Student: How does a nanobody grip a surface where acidic side chains, lysines and a small hydrophobic patch sit close together? The target is an outer membrane protein beta-barrel domain-containing protein from Shewanella.

Its sequence is: MIVFDEVTMMKINTILAATLCSSLMVANAQAADVDYFIGAGTGYQTDTINGDVIKDTDGLPIILRAGVVINEQHRVTGTFSYMEDKFSIGEQDYKHEQYSWLVSYDYLIPVAKNTQLFMGVTAGGNDNKVAGKASADFTWGGQAGVTYQWNEHFSSDLGYRYLEQDYSKNGVDIDNSQQVYLTLDYKF

The starting nanobody is: EVQLVESGGGVVQPGGSLRLSCAASGFTFSSKEMSWVRQAPGKGPEWVSWISRMGRATFYADSVKGRFTISRDNSKNTLYLQMNSLRPEDTALYYCATDSLADGYYDSSSQGTLVTVSS

The predicted pose of the binder on its target:
Amino acid sequence: MIVFDEVTMMKINTILAATLCSSLMVANAQAADVDYFIGAGTGYQTDTINGDVIKDTDGLPIILRAGVVINEQHRVTGTFSYMEDKFSIGEQDYKHEQYSWLVSYDYLIPVAKNTQLFMGVTAGGNDNKVAGKASADFTWGGQAGVTYQWNEHFSSDLGYRYLEQDYSKNGVDIDNSQQVYLTLDYKF
Amino acid sequence: EVQLVESGGGVVQPGGSLRLSCAASGFTFSSKEMSWVRQAPGKGPEWVSWISRMGRATFYADSVKGRFTISRDNSKNTLYLQMNSLRPEDTALYYCATDSLADGYYDSSSQGTLVTVSS
């Protein structure tokens, strides 16, 4: 009597599903209209640290990004950002340096010929330095906002991004970050 | 050189239908947003409809919503306007234009196609 275990059946189903998904993605890419872009910007970030909301504007975040827009509907973006901030917990003063490497997906919704709304998800890593200690932490969340097209090449995003972080070092927990950002993008 | 050649106009009774075509050449058609614009006698130009590069998004002036349908076939470099339930106030010269945010309208050498709706 030949008995297949559940792990073997799960692996077969997983391989079949992955193959089907890959085939669909390849077919879509062959028919796709792809726009490439690069961009730069800045923003305003508020962090929640140890359960408390810390509002901070001591330094300007620097945002650099690049990505693709597929079929005028799907946007995939890689983002690098740097921010430096100072904050206090109790009677101690701290310095927060953050390097972020994000990958984002946005769904674009046209609402006028020059204007699109976007909403999406983001994941990536943060290199945090707090109180002289550094760590590389996973971050994830979402964003929403508006894109305005100035001309064939240039557009601007005004967006809101909420990120969860799993950072806990030296008695400091960074629970989440909220950012309002403004970018100028150039489409090739 | 950019060329936009409109066709399909004519005389039709109220309630009738017409389909306009715009043949494009001299540029990469699939890289440009397109519009239909009309000009009635004695009036200024009136924007009618707009379509995105891939045809995924369309917008219409309130005066034509529900009656007109813009479409494009990028493999044939052709823009279309299906006009249904035509009214006398739709009488105008219709022309297509590239609706690029960077360059505005390109209306070089376009002659338009005349649509007359009358009894």

Tutor: It has to match charges and cover the patch within a limited space. In the starting model, binder Arg53 meets the target's acidic Asp33, Asp35 and Glu72, while binder Phe59 covers target Pro110, Val111 and Ala112. Binder Trp50 and Asp99 hold target Lys113, and binder Lys32 pairs with target Glu152. All structures and outcomes here are computed predictions, not measurements. Each trial is compared with the parent, meaning the best design so far.

Student: True or false: the nanobody with Arg53Asn and Arg56Lys would outperform the parent in binding.

Tutor: False, it is predicted to underperform. In the parent, Arg53 forms salt bridges with the acidic cluster, and Arg56 hydrogen-bonds to the backbone of target Asn71. The variant has no reliable pose. Neutral asparagine cannot replace those bridges, a plausible cost, but the two substitutions cannot be judged separately.

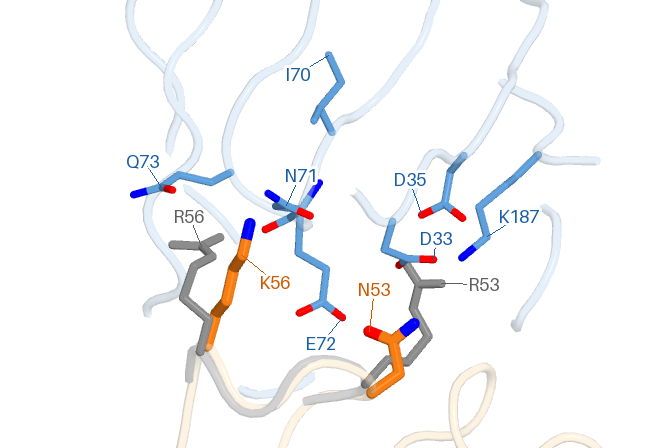
Arg53Asn and Arg56Lys laid onto the parent's pose, with old side chains gray, new ones orange, and target residues including Asp33, Asp35, Asn71 and Glu72 blue. In every panel, a dashed line is a polar contact in that particular model; only those that persist from model to model count as bonds in the text.

Student: Ser52Glu: keep or toss, binding-wise?

Tutor: Toss; predicted binding worsens. Binder Ser52 hydrogen-bonds to target Glu72. The variant cannot be placed with confidence, but glutamate would bring a longer, negative side chain up against that carboxylate, so repulsion or crowding is a reasonable inference.

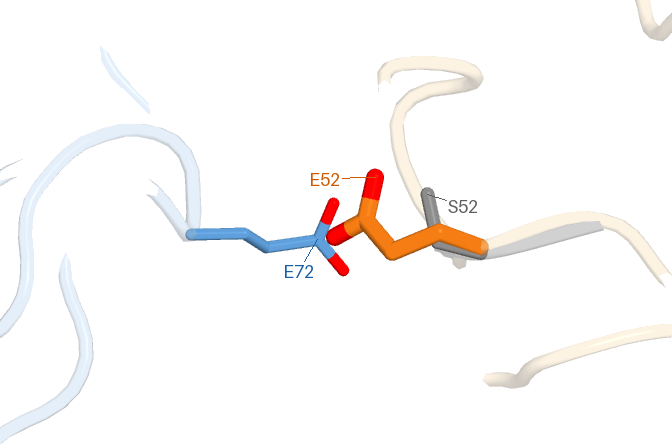
Ser52Glu laid onto the parent's pose beside target Glu72.

Student: Is Lys32Glu with Leu101Ala an upgrade or a downgrade for binding?

Tutor: A predicted downgrade. The parent's Lys32 makes a salt bridge with target Glu152, and its Leu101 rests against target Asn114 and Asn151. One substitution reverses a charge and the other removes packing surface. Either could matter, and there is no dependable pose to inspect.

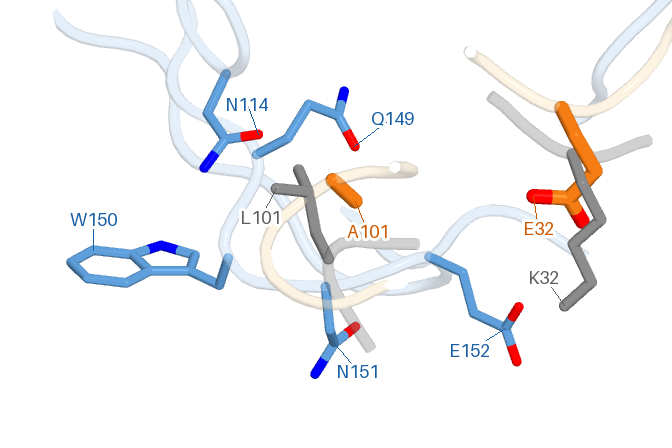
Lys32Glu and Leu101Ala with target Asn114, Asn151 and Glu152.

Student: True or false: Phe59Thr would bind better than the parent.

Tutor: False, it is expected to bind less well. The binder's phenyl ring lies across target Pro110, Val111 and Ala112, whereas the variant's placement is uncertain. Threonine is probably too small and polar to cover that hydrophobic stretch.

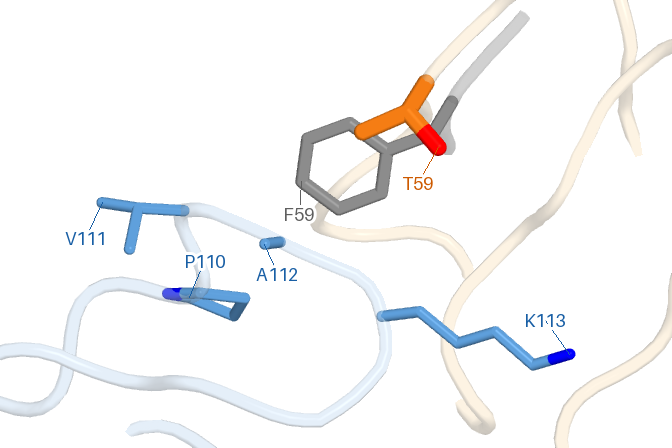
Phe59Thr with target Pro110, Val111, Ala112 and Lys113.

Student: Keep or toss Arg53Lys?

Tutor: Keep; predicted binding improves, and this becomes the parent. Lysine retains the salt bridges to target Asp33 and Asp35 and the backbone hydrogen bond to Glu72, though the Glu72 bridge goes. Elsewhere, binder Ala102 leaves target Asn151, and binder Asp103 no longer sits near the like-charged target Glu152. Less repulsion there may help, as may a slimmer cation at the acidic cluster.

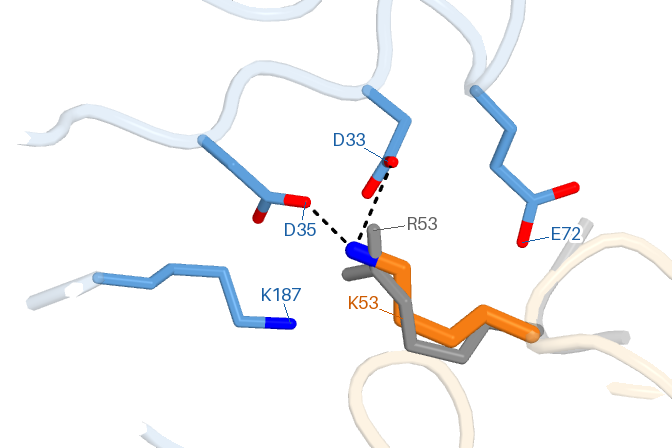
Arg53Lys with target Asp33, Asp35, Glu72 and Lys187.

Student: Is Met54Leu with Ala102Thr an upgrade or a downgrade?

Tutor: Neither; the prediction is a sideways move, so the parent stays. Like methionine, binder Leu54 touches target Asp33 and Glu72 and bonds to Glu72 through its backbone. It also reaches target Asn71. Binder Ala102 only grazes the target, and threonine finds no lasting contact there.

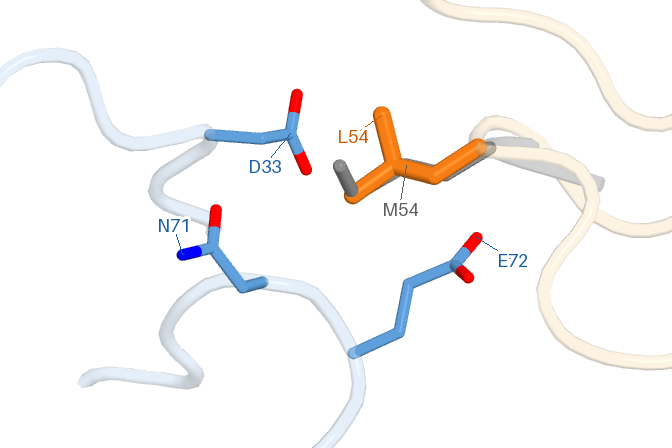
Met54Leu with target Asp33, Asn71 and Glu72.

Student: True or false: Ser52Ile would outperform the parent.

Tutor: False, the two are predicted to tie, and serine stays. Isoleucine trades the hydrogen bond to target Glu72 for packing against it, while binder Met54 loses its own packing there. That hydrogen bond therefore seems replaceable.

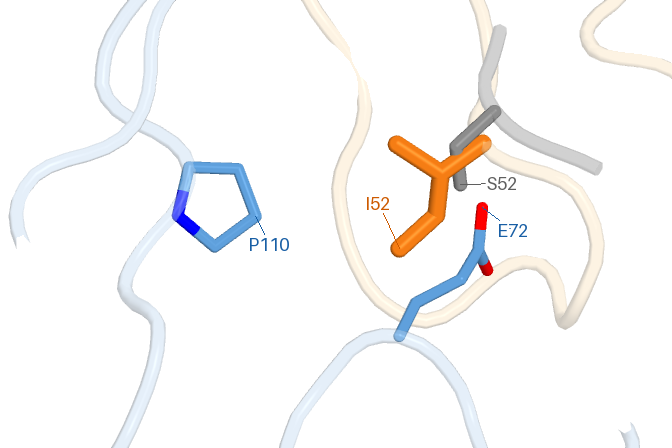
Ser52Ile with target Glu72 and Pro110.

Student: Lys53Arg with Arg56Leu: keep or toss?

Tutor: Toss; computed binding worsens sharply. The parent's Lys53 bridges to target Asp33 and Asp35, and its Arg56 hydrogen-bonds to target Gln73 and the Asn71 backbone. No trustworthy pose emerges for the variant. Restoring arginine undoes an earlier gain, and leucine's side chain cannot make those hydrogen bonds, so both may contribute.

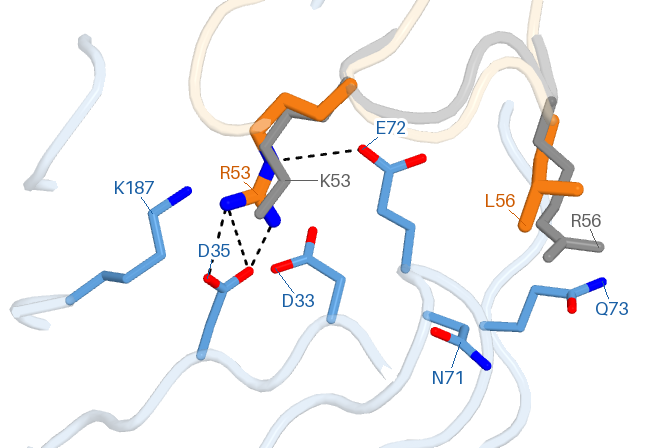
Lys53Arg and Arg56Leu with target Asp33, Asp35, Asn71, Glu72 and Gln73.

Student: Is the binder substitution Glu33Tyr an upgrade or a downgrade?

Tutor: A large predicted upgrade, and the new parent. The glutamate has no stable target contact, and tyrosine only brushes target Glu72, Gln149 and Lys187. Meanwhile binder Asp107 comes near target Glu152, and binder Met54 stops packing against target Glu72. These contacts do not explain so large a gain, though removing a negative charge near Glu72 might help.

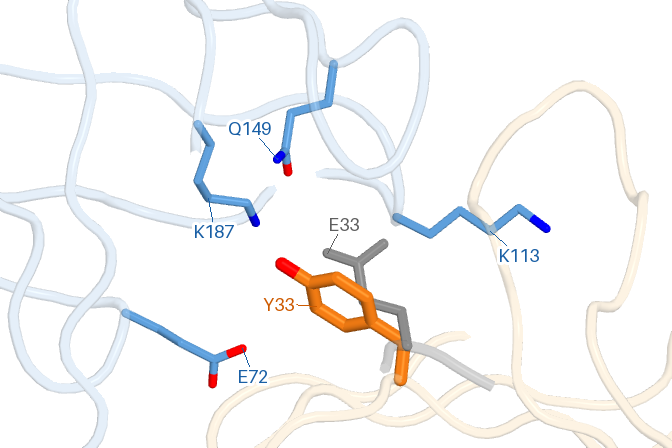
Glu33Tyr with target Glu72, Lys113, Gln149 and Lys187.

Student: True or false: Ser52Gly with Ser100Arg would beat this parent.

Tutor: False, it is predicted to fall far short. Glycine loses the hydrogen bond to target Glu72, while binder Arg100 keeps serine's backbone bond with target Glu152. The pose shifts, and binder Lys53 loses its bridge to target Asp33. A looser loop or the added bulk could be responsible, and this trial cannot say which.

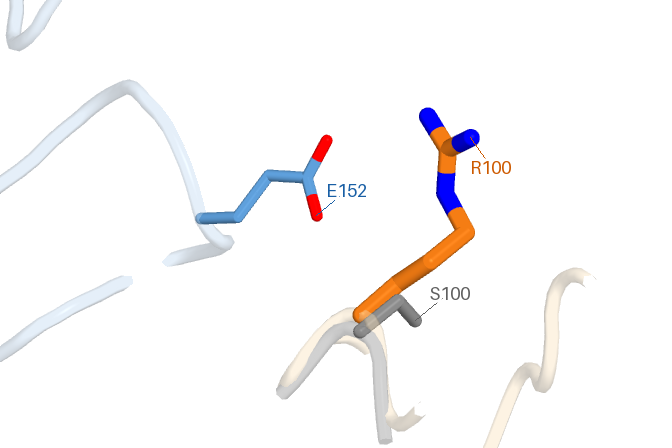
Ser100Arg with target Glu152.

Student: Ser100His: keep or toss?

Tutor: Either; predicted binding is about the same, so the parent stays. Histidine preserves the backbone-to-backbone bond with target Glu152 and adds packing and another hydrogen bond to it. Binder Lys53 and Asp107 also lose their like-charged target neighbors. Contacts that look better need not add up to a better prediction.

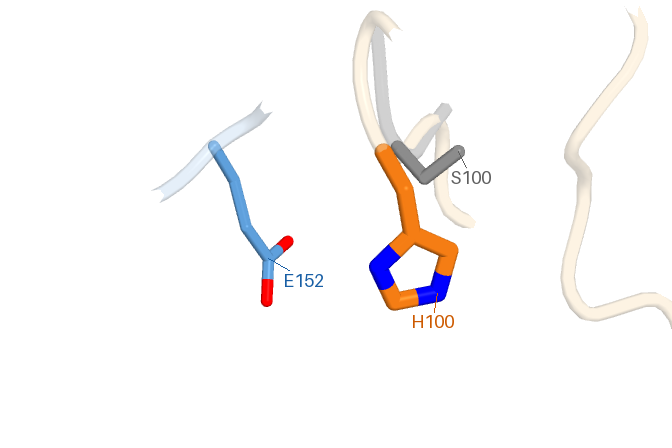
Ser100His with target Glu152.

Student: Upgrade or downgrade: Tyr33His with Arg56Trp?

Tutor: Neither; modelled binding holds level, and the parent is retained. Binder His33 just skims target Glu72. In this parent, Arg56 lies against target Gln73 and Pro110 and hydrogen-bonds to target Tyr107 and the Leu108 backbone. Tryptophan gives up those bonds but covers target Glu72, Gln73 and Pro110, and binder Lys53 and Met54 gain packing too, which may compensate.

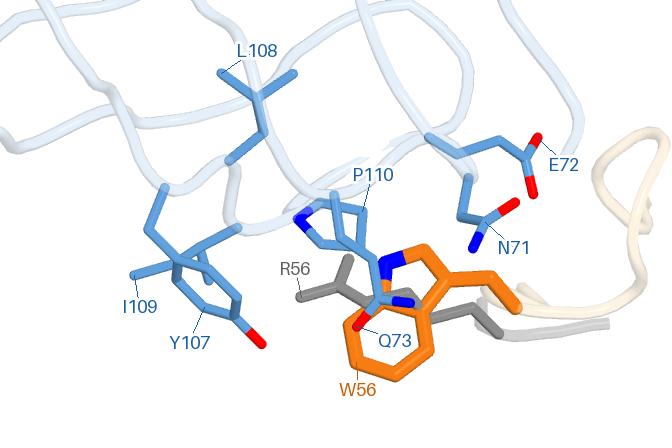
Arg56Trp with target Glu72, Gln73, Tyr107, Leu108 and Pro110.

Student: True or false: Met54Ile with Ser100Asn would outperform the parent.

Tutor: True, it is predicted to bind better, and both substitutions carry forward. Binder Ile54 keeps methionine's contacts and adds packing against target Asn71 and Glu72, although binder Lys53 stops packing against Glu72. Binder Asn100 makes the same backbone bond with target Glu152 as serine. The branched isoleucine may fit that target loop well, but leucine makes similar contacts in a trial that ties, and neither substitution is tested alone.

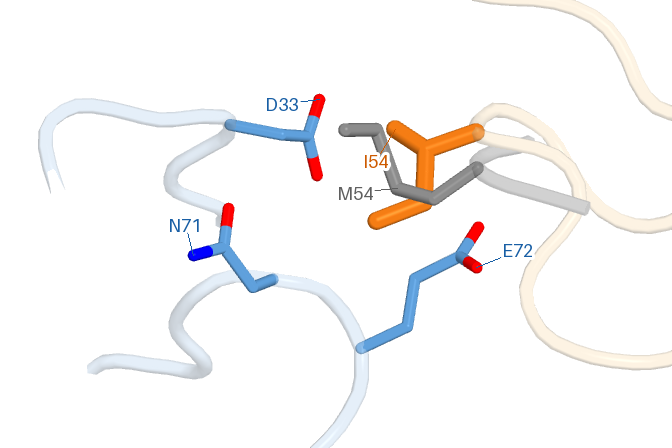
Met54Ile with target Asp33, Asn71 and Glu72.

Student: Tyr33Thr with Ser52His: keep or toss?

Tutor: Toss; expected binding is much worse. In the current parent, Tyr33 hydrogen-bonds to target Lys187 and Ser52 to target Glu72. The variant settles into no convincing arrangement. Threonine may be too short to reach the lysine, and histidine too bulky beside the glutamate, but their effects are entangled.

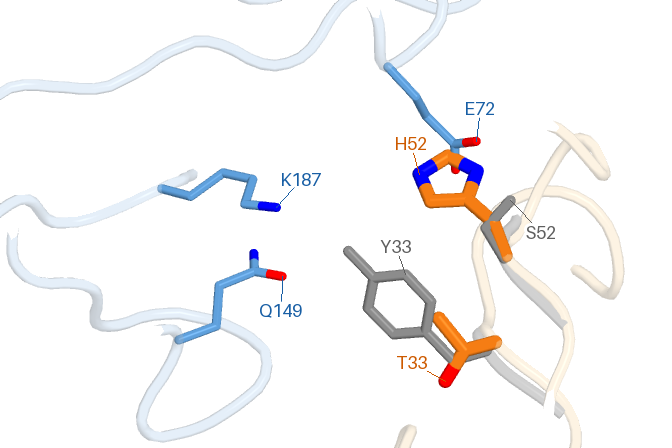
Tyr33Thr and Ser52His laid onto the parent's pose, with target Glu72, Gln149 and Lys187.

Student: Is Arg56Phe an upgrade or a downgrade?

Tutor: Neither; it is a computed sideways move, and arginine stays. Phenylalanine loses the hydrogen bonds to target Gln73 and Tyr107, still leans on Glu72 and Gln73, and adds Pro110. This suggests that a broad, flat side chain can serve here without a positive charge.

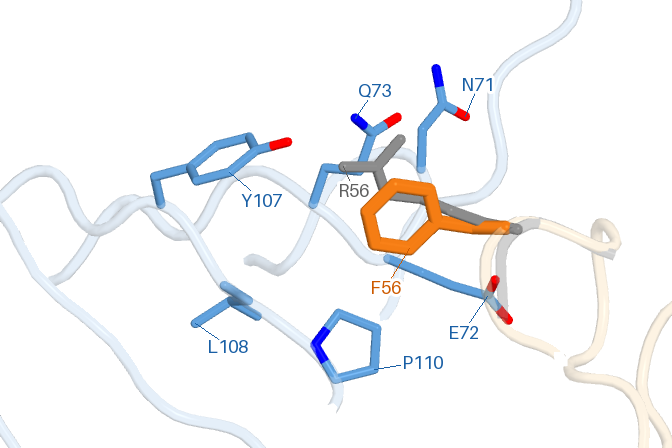
Arg56Phe with target Glu72, Gln73, Tyr107 and Pro110.

Student: True or false: Trp50Glu would bind better than the parent.

Tutor: False, it is predicted to bind far worse. Like tryptophan, glutamate lies against target Lys113, and it even adds a salt bridge. However, binder Phe59 loses target Pro110 and Val111, and binder Tyr33 loses its bond to target Lys187. The large indole ring probably supports the surrounding interface in a way that a charge pair cannot.

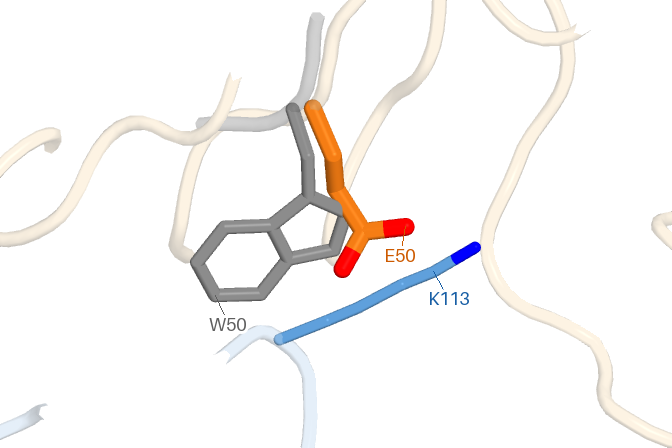
Trp50Glu with target Lys113.

Student: Ser52Arg: keep or toss?

Tutor: Toss; predicted binding drops steeply. Arginine replaces serine's hydrogen bond with a salt bridge to target Glu72 and presses against Glu72 and Pro110. But binder Ile54 loses its packing and backbone bond to Glu72, and binder Tyr33 switches from target Lys187 to Glu72. The long side chain appears to disrupt its neighbors despite its complementary charge.

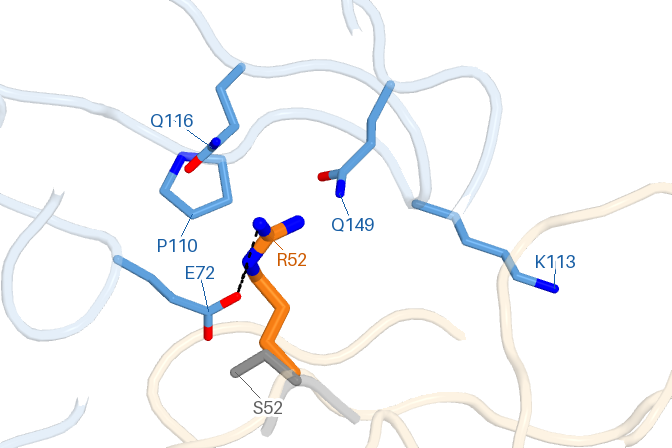
Ser52Arg with target Glu72, Pro110 and Lys113.

Student: Which design ranks best overall?

Tutor: The one carrying Glu33Tyr, Arg53Lys, Met54Ile and Ser100Asn. Its interface is modelled with confidence, and its predicted binding is far better than that of the start.

Its sequence is: EVQLVESGGGVVQPGGSLRLSCAASGFTFSSKYMSWVRQAPGKGPEWVSWISKIGRATFYADSVKGRFTISRDNSKNTLYLQMNSLRPEDTALYYCATDNLADGYYDSSSQGTLVTVSS

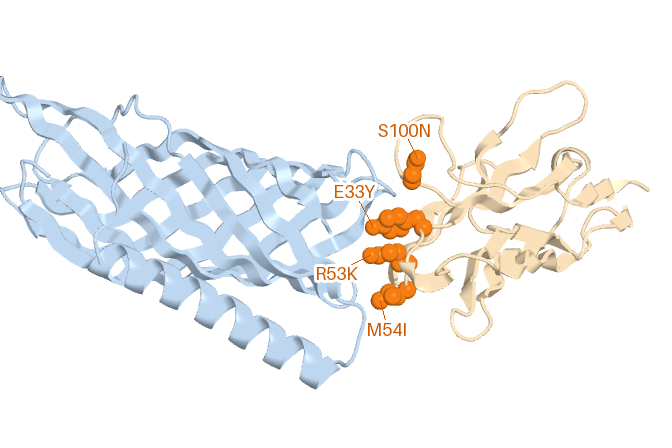
The whole final complex, with the target pale blue, the binder pale orange, and side chains that differ from the start as orange spheres.

Student: So what does this target want from a binder?

Tutor: The predictions favor a cation at binder position 53, lysine over arginine, facing the target's acidic cluster. They favor aromatic bulk at binder positions 50 and 59, with tryptophan against target Lys113 and phenylalanine over Pro110, Val111 and Ala112. At binder position 33, tyrosine is strongly preferred to glutamate.

The best model also has binder Ile54 against target Asn71 and Glu72, and binder Asn100 bonded backbone to backbone with target Glu152, though the evidence supports those two only as a pair. It retains the packing of binder Leu101 and the salt bridges from binder Lys32 and Asp99 to target Glu152 and Lys113, respectively. Binder position 56 accepts arginine or an aromatic ring, and position 52 accepts serine or isoleucine.

The predictions argue against glutamate or arginine at binder position 52, and glycine and histidine there are suspect, although each appears only alongside another substitution. They also disfavor trading the binder's Phe59 for a small polar residue, or gaining a salt bridge at the expense of the packing and hydrogen bonds around it.